# A nanobody against a diguanylate cyclase, residue by residue

The surface this nanobody covered was a patch of beta strands bearing hydrophobic side chains, bordered by loops and helices with several charged residues. It belonged to a diguanylate cyclase from Fibrobacter sp. UWEL, and the sequence used may be just one domain of that protein.

Target sequence: MVRKRLNMTGIMLDLNGFKAINDTQGHSVGDQALISAAEIFRRGVEDLGIVIRYAGDEFIIMINSQDDIDISTCMSNIRDGFQEFNKNSGASYKLSVSMGFCKLNLDAISVDEFLNEIDSRMYEDKKAYYAKNTQVDRRRS

Starting nanobody: QVQLQESGGGLVQAGGSLRLSCAASGSISSRSYMTWYRQAPGKQREWVATMDVDDLVIYASSVEGRFTLSRDNAKNTVYLQMNSLKPEDTAVYYCNLQQRRREYWGQGTQVTVSS

Computed backbone of the complex, before any changes:
């Protein structure tokens, strides 16, 4: 068997406000929110890769591609899926996600290094989310 | 439709080894992904390792270097070789397969590591 080098992309996904869903609506509703999010993630990635539930409300998508179009399509499908869910599902909660990605050469970095890098990129996306919400609240002064 | 059957769990002393099997049957895609998860009493389910279609394996840091995931394509079976087991590895181990927008689970197999 010849082992080929694989160049993959990892996407870290963290559900915004998941603790609040649990705290206000209970863990049963929070579990359903996780199930719904995972289904949207699987639809967004299709056959390009896999959805891993990493910890709690954190998910990783591993894509067998470093093509920017494949990456942006997956992320766009997920955002569209969340928007459709929030509009049409009738759920008592809304889904929101922060995403960061990192192109991964498994010959060059370890899984731990990959996870540290995508956490940093996810934080930048989360920062943009909070900056938009802070801008909406500027009227206070 | 896909069915998964896990086997190989049991009781072992710390430092010992076990080999888990997950046999898949039914309509298996050439683009299927096989994952092991585990869940200890009172804890959330934890990702352990994932194998892609090209036998590339990604491990959680807690098991890297001790666990090896491999596949026998002729049998549609993946194996999780668990070496240097610790009490912290005690859990029910679940096999997961993802293909064609669907997810399938086995029933789980108990692994107990005594000190």
């Amino acid at each position: 068997m010849v082992r080929k080098r694989l160049n993959m992309t990892g996407i870290m996904l963290d559900l915004n406000g998941f603790k609040a869903i649990n705290d206000t609506q209970g863990h049963s509703v929070g579990d359903q929110a996780l199930i719904s999010a995972a289904e949207i993630f699987r639809r967004g990635v299709e056959d390009l890769g896999i959805v891993i539930r990493y910890a709690g409300d954190e998910f990783i998508i591993m894509i067998n591609s470093q093509d920017d179009i494949d990456i942006s399509t997956c992320m766009s499908n997920i955002r569209d899926g969340f928007q459709e869910f929030n509009k049409n599902s009738g759920a008592s909660y809304k889904l929101s996600v922060s995403m960061g990605f990192c192109k991964l050469n498994l010959d060059a970095i370890s899984v731990d290094e990959f996870l540290n890098e995508i956490d940093s990129r996810m934080y930048e996306d989360k920062k943009a989310y909070y900056a938009k919400n802070t801008q909406v609240d500027r009227r206070r002064s | 439709q896909v069915q998964l059957q896990e086997s190989g769990g049991g009781l072992v002393q710390a430092g010992g080894s076990l080999r888990l099997s997950c046999a898949a049957s039914g309509s298996i895609s050439s683009r299927s992904y096989m994952t092991w998860y585990r869940q200890a009493p009172g804890k959330q389910r934890e990702w352990v390792a994932t194998m892609d279609v090209d036998d590339l394996v990604i491990y959680a840091s807690s098991v890297e270097g001790r666990f090896t995931l491999s596949r026998d394509n002729a049998k549609n079976t993946v194996y999780l070789q668990m070496n240097s087991l610790k009490p912290e590895d005690t859990a029910v181990y679940y096999c997961n397969l993802q293909q064609r927008r669907r997810e399938y689970w086995g029933q789980g197999t108990q692994v107990t590591v005594s000190s």

Every structure, and every gain or loss described here, was a computational estimate rather than a measurement. Each trial made substitutions in the best design so far, the incumbent, and was compared with it.

## CDR1 and CDR2 over the strands

The first trial changed binder Arg31 to Phe and Leu56 to Phe. Arg31 had hydrogen-bonded to the backbone of target Asp47, while Leu56 lay against target Arg3 and Met8. Once the pair was introduced, the nanobody became a weaker binder in the prediction. It could not be placed reliably on the target. Phenylalanine cannot donate arginine's hydrogen bond, which may have contributed.

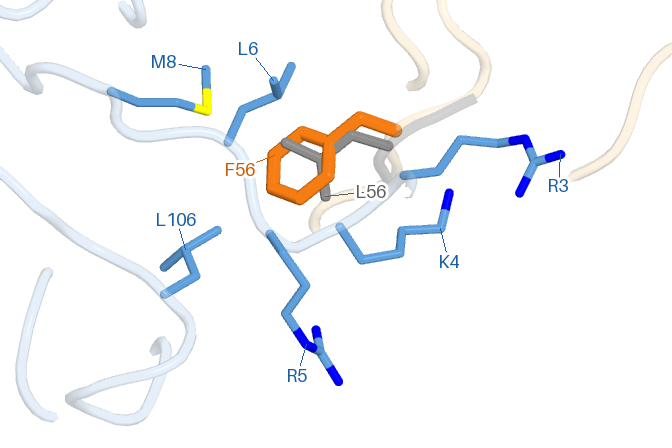
Binder Leu56 to Phe near target Arg3 and Met8, with the old side chain gray, the new one orange and target residues blue. Here and below, any dashes link polar atoms that lie close in one sampled model; the text counts only contacts that most of the models share.

Next came binder Tyr33 to Phe and Ile58 to Leu. Tyr33 had rested on target Gly49 and Ile50 and hydrogen-bonded to Asn64, and Ile58 had touched target Met62 and Val111. The modelled mutant looked like a step backward. With no dependable structure of the complex, the cost of these conservative substitutions went unexplained.

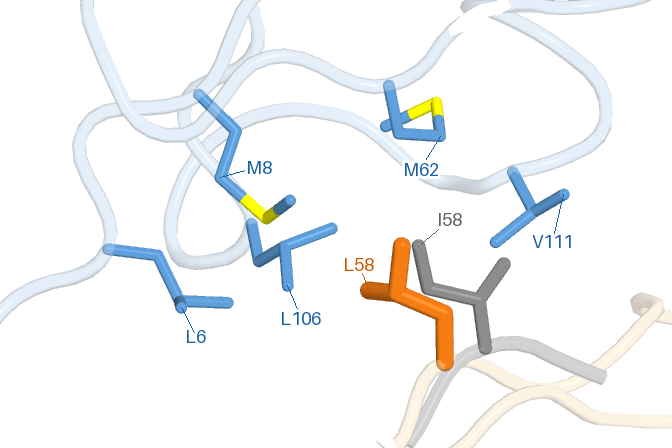
Binder Ile58 to Leu beside target Met62 and Val111.

Binder Thr35 to Tyr and Tyr59 to Trp enlarged residues that had only grazed target Ile50 and Val111, respectively. The predicted binding verdict: worsened. No clear docking position emerged, and perhaps one of the bulkier side chains lacked room.

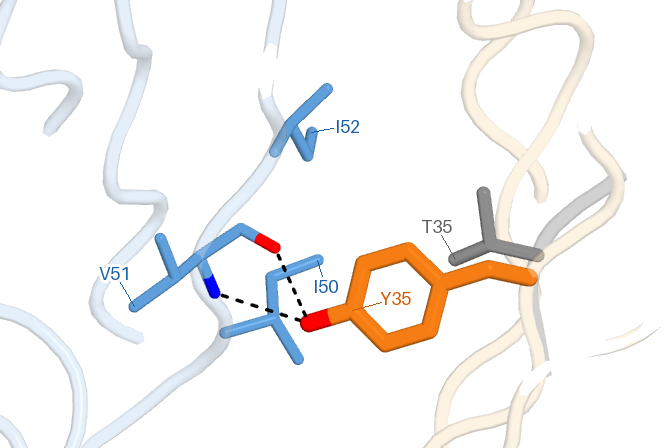
Binder Thr35 to Tyr with target Ile50, Val51 and Ile52.

Binder Val53 to Pro and Asp54 to Glu altered CDR2 residues that had no consistent contact with the target. With these in place, the nanobody was predicted to bind more tightly, and it became the incumbent. Neither new residue made a lasting contact, so contacts did not explain the gain. Proline restricts the backbone and might have steadied the loop, but its effect could not be separated from the glutamate's.

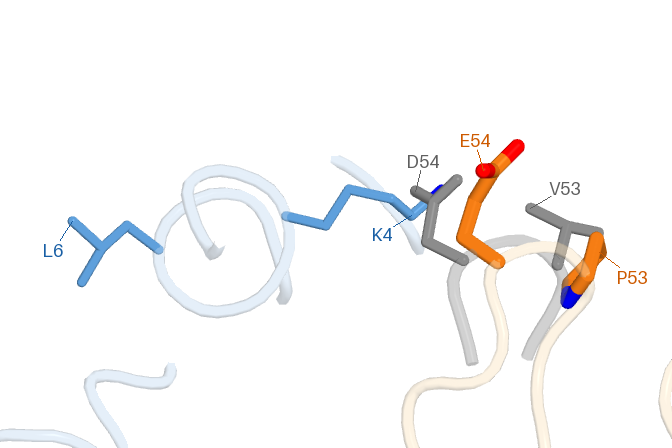
Binder Val53 to Pro and Asp54 to Glu, shown with target Lys4 and Leu6.

## CDR3, the Arg42 helix and the neighbouring strand

Binder Gln98 to Ile was paired with Arg102 to Trp. Gln98 had leaned on target Ile50 and hydrogen-bonded to the backbone of Val51, whereas Arg102 only brushed target Arg42. Honestly, the computed result looked like a long step backward, and the incumbent stayed. The variant's placement was uncertain, but isoleucine has no polar group to offer a strand's backbone, a plausible part of the loss.

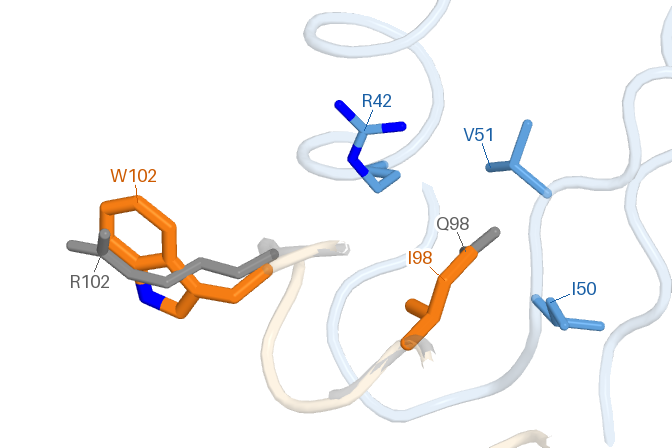
Binder Gln98 to Ile and Arg102 to Trp, overlaid on the earlier design's pose near target Arg42, Ile50 and Val51.

The next trial combined binder Asp52 to Tyr with Glu103 to Trp. Asp52 had made glancing contact with target Met8 and Asn64, and Glu103 had lain along target Arg42 in a salt bridge. The verdict on predicted binding: much worsened. No trustworthy complex resulted. Removing arginine's charge partner could have hurt, as could crowding from either ring.

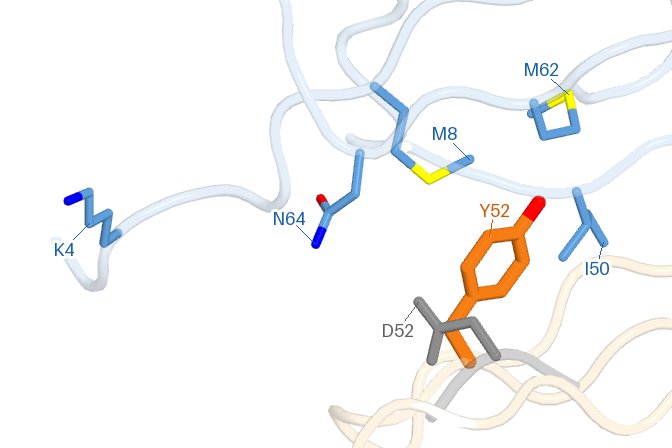
Binder Asp52 to Tyr among target Met8, Ile50, Met62 and Asn64.

Binder Tyr33 to Asn and Asp52 to Glu replaced the ring over target Gly49 and Ile50 and lengthened the acid near target Met8 and Asn64. Once both were introduced, the nanobody was expected to be a far weaker binder. Its new contacts could not be established, though a small amide would probably cover the strand less well than a broad ring.

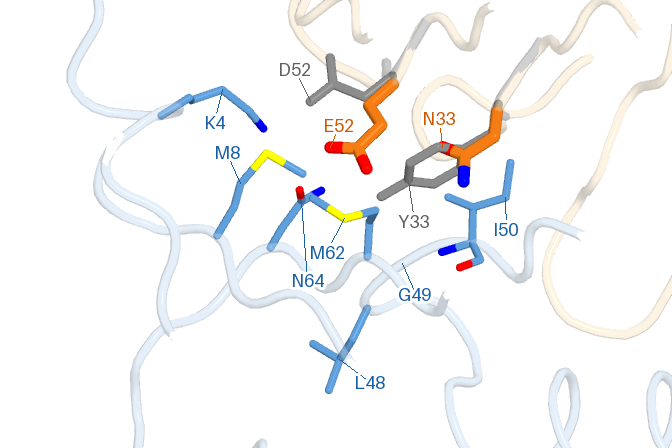
Binder Tyr33 to Asn and Asp52 to Glu, overlaid on the earlier design's pose near target Met8, Gly49, Ile50 and Asn64.

Binder Thr35 to Leu and Glu103 to Phe followed. The threonine had skimmed target Ile50, and the glutamate had paired with target Arg42. In the prediction, this mutant looked like a setback. It found no convincing position on the target, and the missing salt bridge was again a possible cause, although Leu35 could have shared the blame.

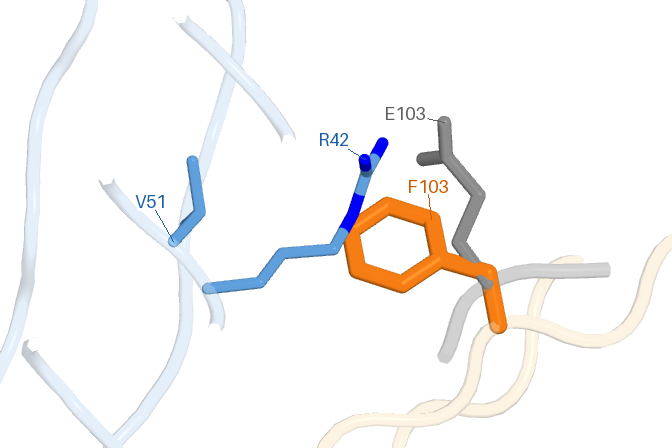
Binder Glu103 to Phe beside target Arg42 and Val51.

Binder Tyr33 to Ser and Tyr59 to Phe changed one tyrosine that met target Gly49, Ile50 and Asn64, and another that scarcely reached target Val111. The computed binding verdict: sharply worsened. The geometry was unresolved. Losing the ring at position 33 seemed the likelier problem, given how little Tyr59 had touched, but the trial did not isolate it.

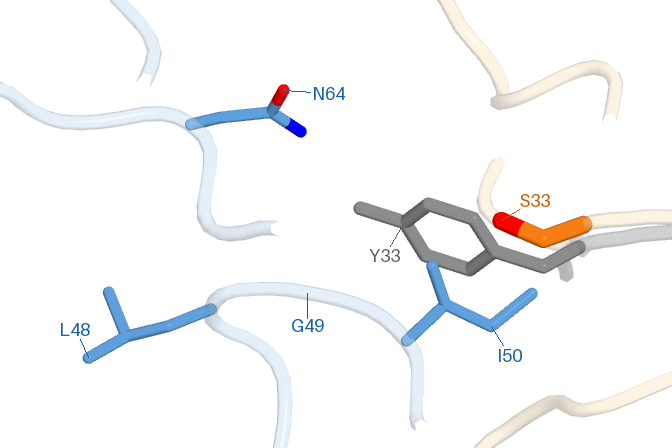
Binder Tyr33 to Ser with target Gly49, Ile50 and Asn64.

Binder Glu54 to Ala and Glu103 to Asp shortened both a residue with no regular target partner and the one bridging to target Arg42. Together they made the nanobody a weaker predicted binder. No reliable arrangement was found. Aspartate keeps the charge but is one carbon shorter, so reach may have mattered, unless the loss came from position 54.

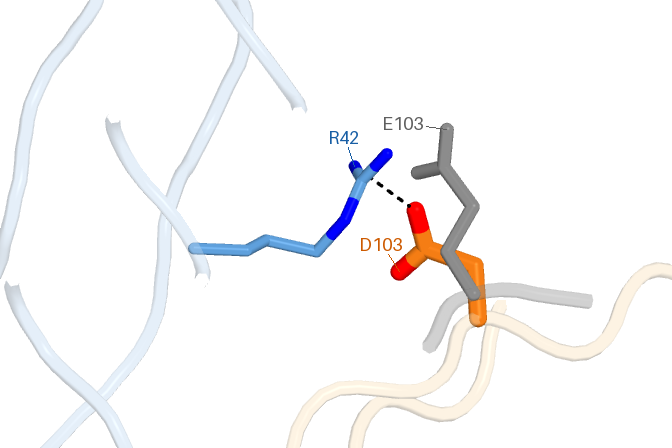
Binder Glu103 to Asp opposite target Arg42.

## CDR2 and the target's methionines

Binder Ile58 to Leu returned, this time with Arg102 to Asp. In the incumbent, Ile58 no longer held a steady target contact, and Arg102 just skirted target Arg42. The modelled mutant looked like an improvement, and both substitutions were carried forward. Leu58 settled against target Met62, Asp102 had no persistent partner, and binder Ser61 lost a hydrogen bond to target Asp112.

Leucine's shape may have suited the methionine, or removing a positive charge near Arg42 may have eased repulsion. Since Leu58 had also appeared in a losing pair, it was no guarantee of a gain.

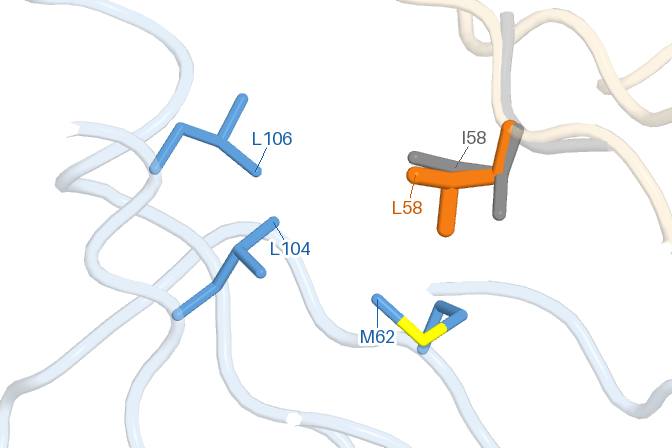
Binder Ile58 to Leu near target Met62, Leu104 and Leu106.

Binder Asp52 to Leu was tried alone, at a position that had lightly touched target Met8 and Asn64. Once it was introduced, the nanobody became a far tighter binder in the prediction and took over as incumbent. Leu52 nestled against target Met8 and Met62, and binder Pro53 now reached Met8 too. Meanwhile, binder Tyr33 lost its hydrogen bond to target Asn64, and binder Leu56 left target Arg5 and Met8.

Here the credit belonged to one substitution. Burying a charge beside methionines is costly, and leucine probably replaced that penalty with hydrophobic packing. Tyrosine and glutamate, tried here earlier in losing pairs, may have been too bulky and too polar, respectively.

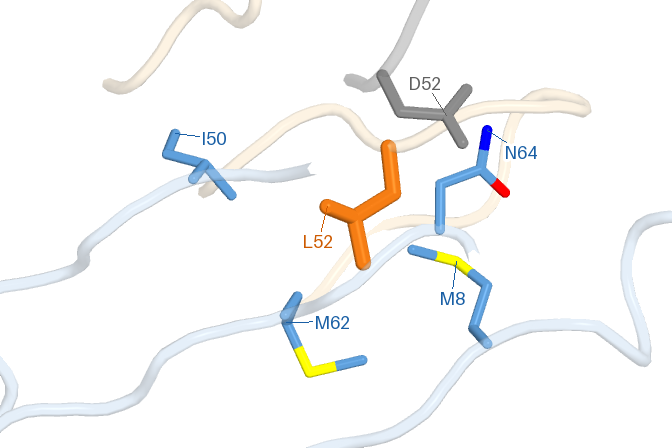
Binder Asp52 to Leu among target Met8, Ile50, Met62 and Asn64.

## The strand at Gly49 and Ile50

Binder Tyr33 to Ile and Pro53 to Gly replaced the ring on target Gly49 and Ile50 and the proline on target Met8. Honestly, the prediction looked like a major step backward. The complex could not be modelled with confidence. Branched isoleucine may have been a poor substitute for a flat ring, and glycine could have loosened CDR2 while giving up the methionine contact.

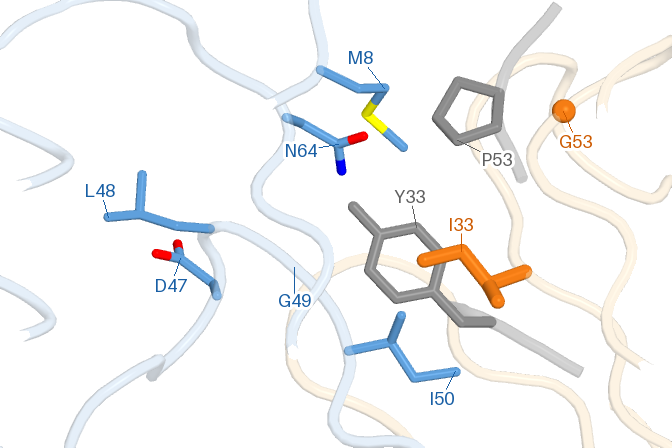
Binder Tyr33 to Ile and Pro53 to Gly near target Met8, Gly49 and Ile50.

Binder Tyr33 to Trp came with Thr50 to Trp. Tyr33 had covered target Gly49 and Ile50, while Thr50 sat against target Ile50 and Ile52. The predicted binding verdict: greatly worsened. No credible fit emerged, possibly because this closely packed region could not absorb so much added bulk.

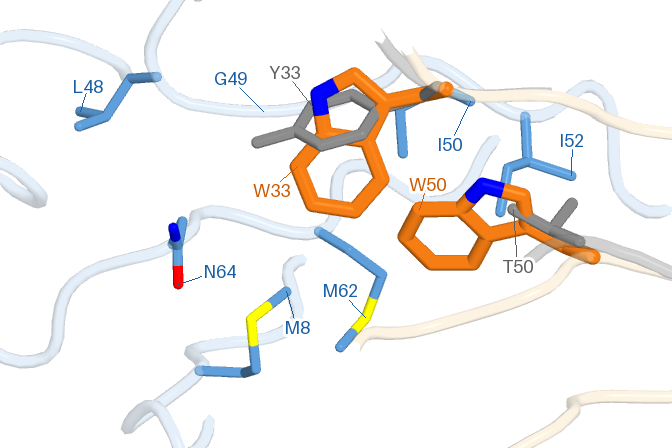
Binder Tyr33 to Trp and Thr50 to Trp over target Gly49, Ile50 and Ile52.

Binder Tyr33 to Phe was revisited alongside Arg100 to Lys. The tyrosine had lain on target Gly49 and Ile50, and the arginine had marginal contact with target Arg42, Glu46 and Asp47. With both introduced, the nanobody became a weaker binder by computation, leaving the incumbent in place. Phe33 kept the same packing partners, and the backbone of Lys100 hydrogen-bonded to target Asp47. These contacts did not explain the decline, especially as Tyr33's bond to target Asn64 was already gone.

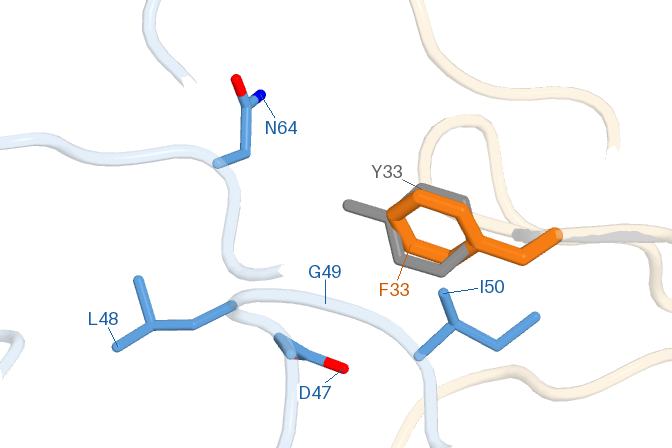
Binder Tyr33 to Phe with target Asp47, Gly49, Ile50 and Asn64.

## The whole interface

The best design carried Asp52 to Leu, Val53 to Pro, Asp54 to Glu, Ile58 to Leu and Arg102 to Asp. It was predicted to bind far better than the starting nanobody, with a confidently modelled interface.

Final nanobody: QVQLQESGGGLVQAGGSLRLSCAASGSISSRSYMTWYRQAPGKQREWVATMLPEDLVLYASSVEGRFTLSRDNAKNTVYLQMNSLKPEDTAVYYCNLQQRRDEYWGQGTQVTVSS

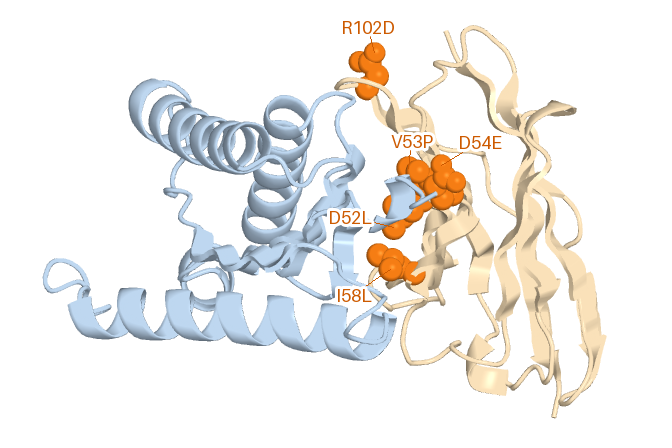
The final complex, with the target pale blue, the binder pale orange and side chains that differ from the start as orange spheres.

The predictions favored a binder that covered target Met8 and Met62 with moderately sized hydrophobic side chains. The clearest evidence was for leucine at binder position 52. Pro53 and Leu58 joined the same patch, though each arrived with a second substitution.

Over the strands, they favored keeping binder Tyr33 on target Gly49 and Ile50, since every replacement lost, albeit always in a pair. The best design also kept compact Thr50 against target Ile50 and Ile52, aromatic Trp47 on target Ile52 and Tyr54, and hydrogen bonds from Tyr37 and Gln98 to the target backbone. At the helix, the preferred partner for target Arg42 was a glutamate at binder position 103.

The changes to avoid, judging mostly from paired substitutions, were an acid at binder position 52, added bulk at 35 or 50, loss of the polar side chain at 98, and shortening or neutralizing the acid at 103. Every trial that introduced a new aromatic residue lowered predicted binding, so the models favored a close hydrophobic fit over sheer size.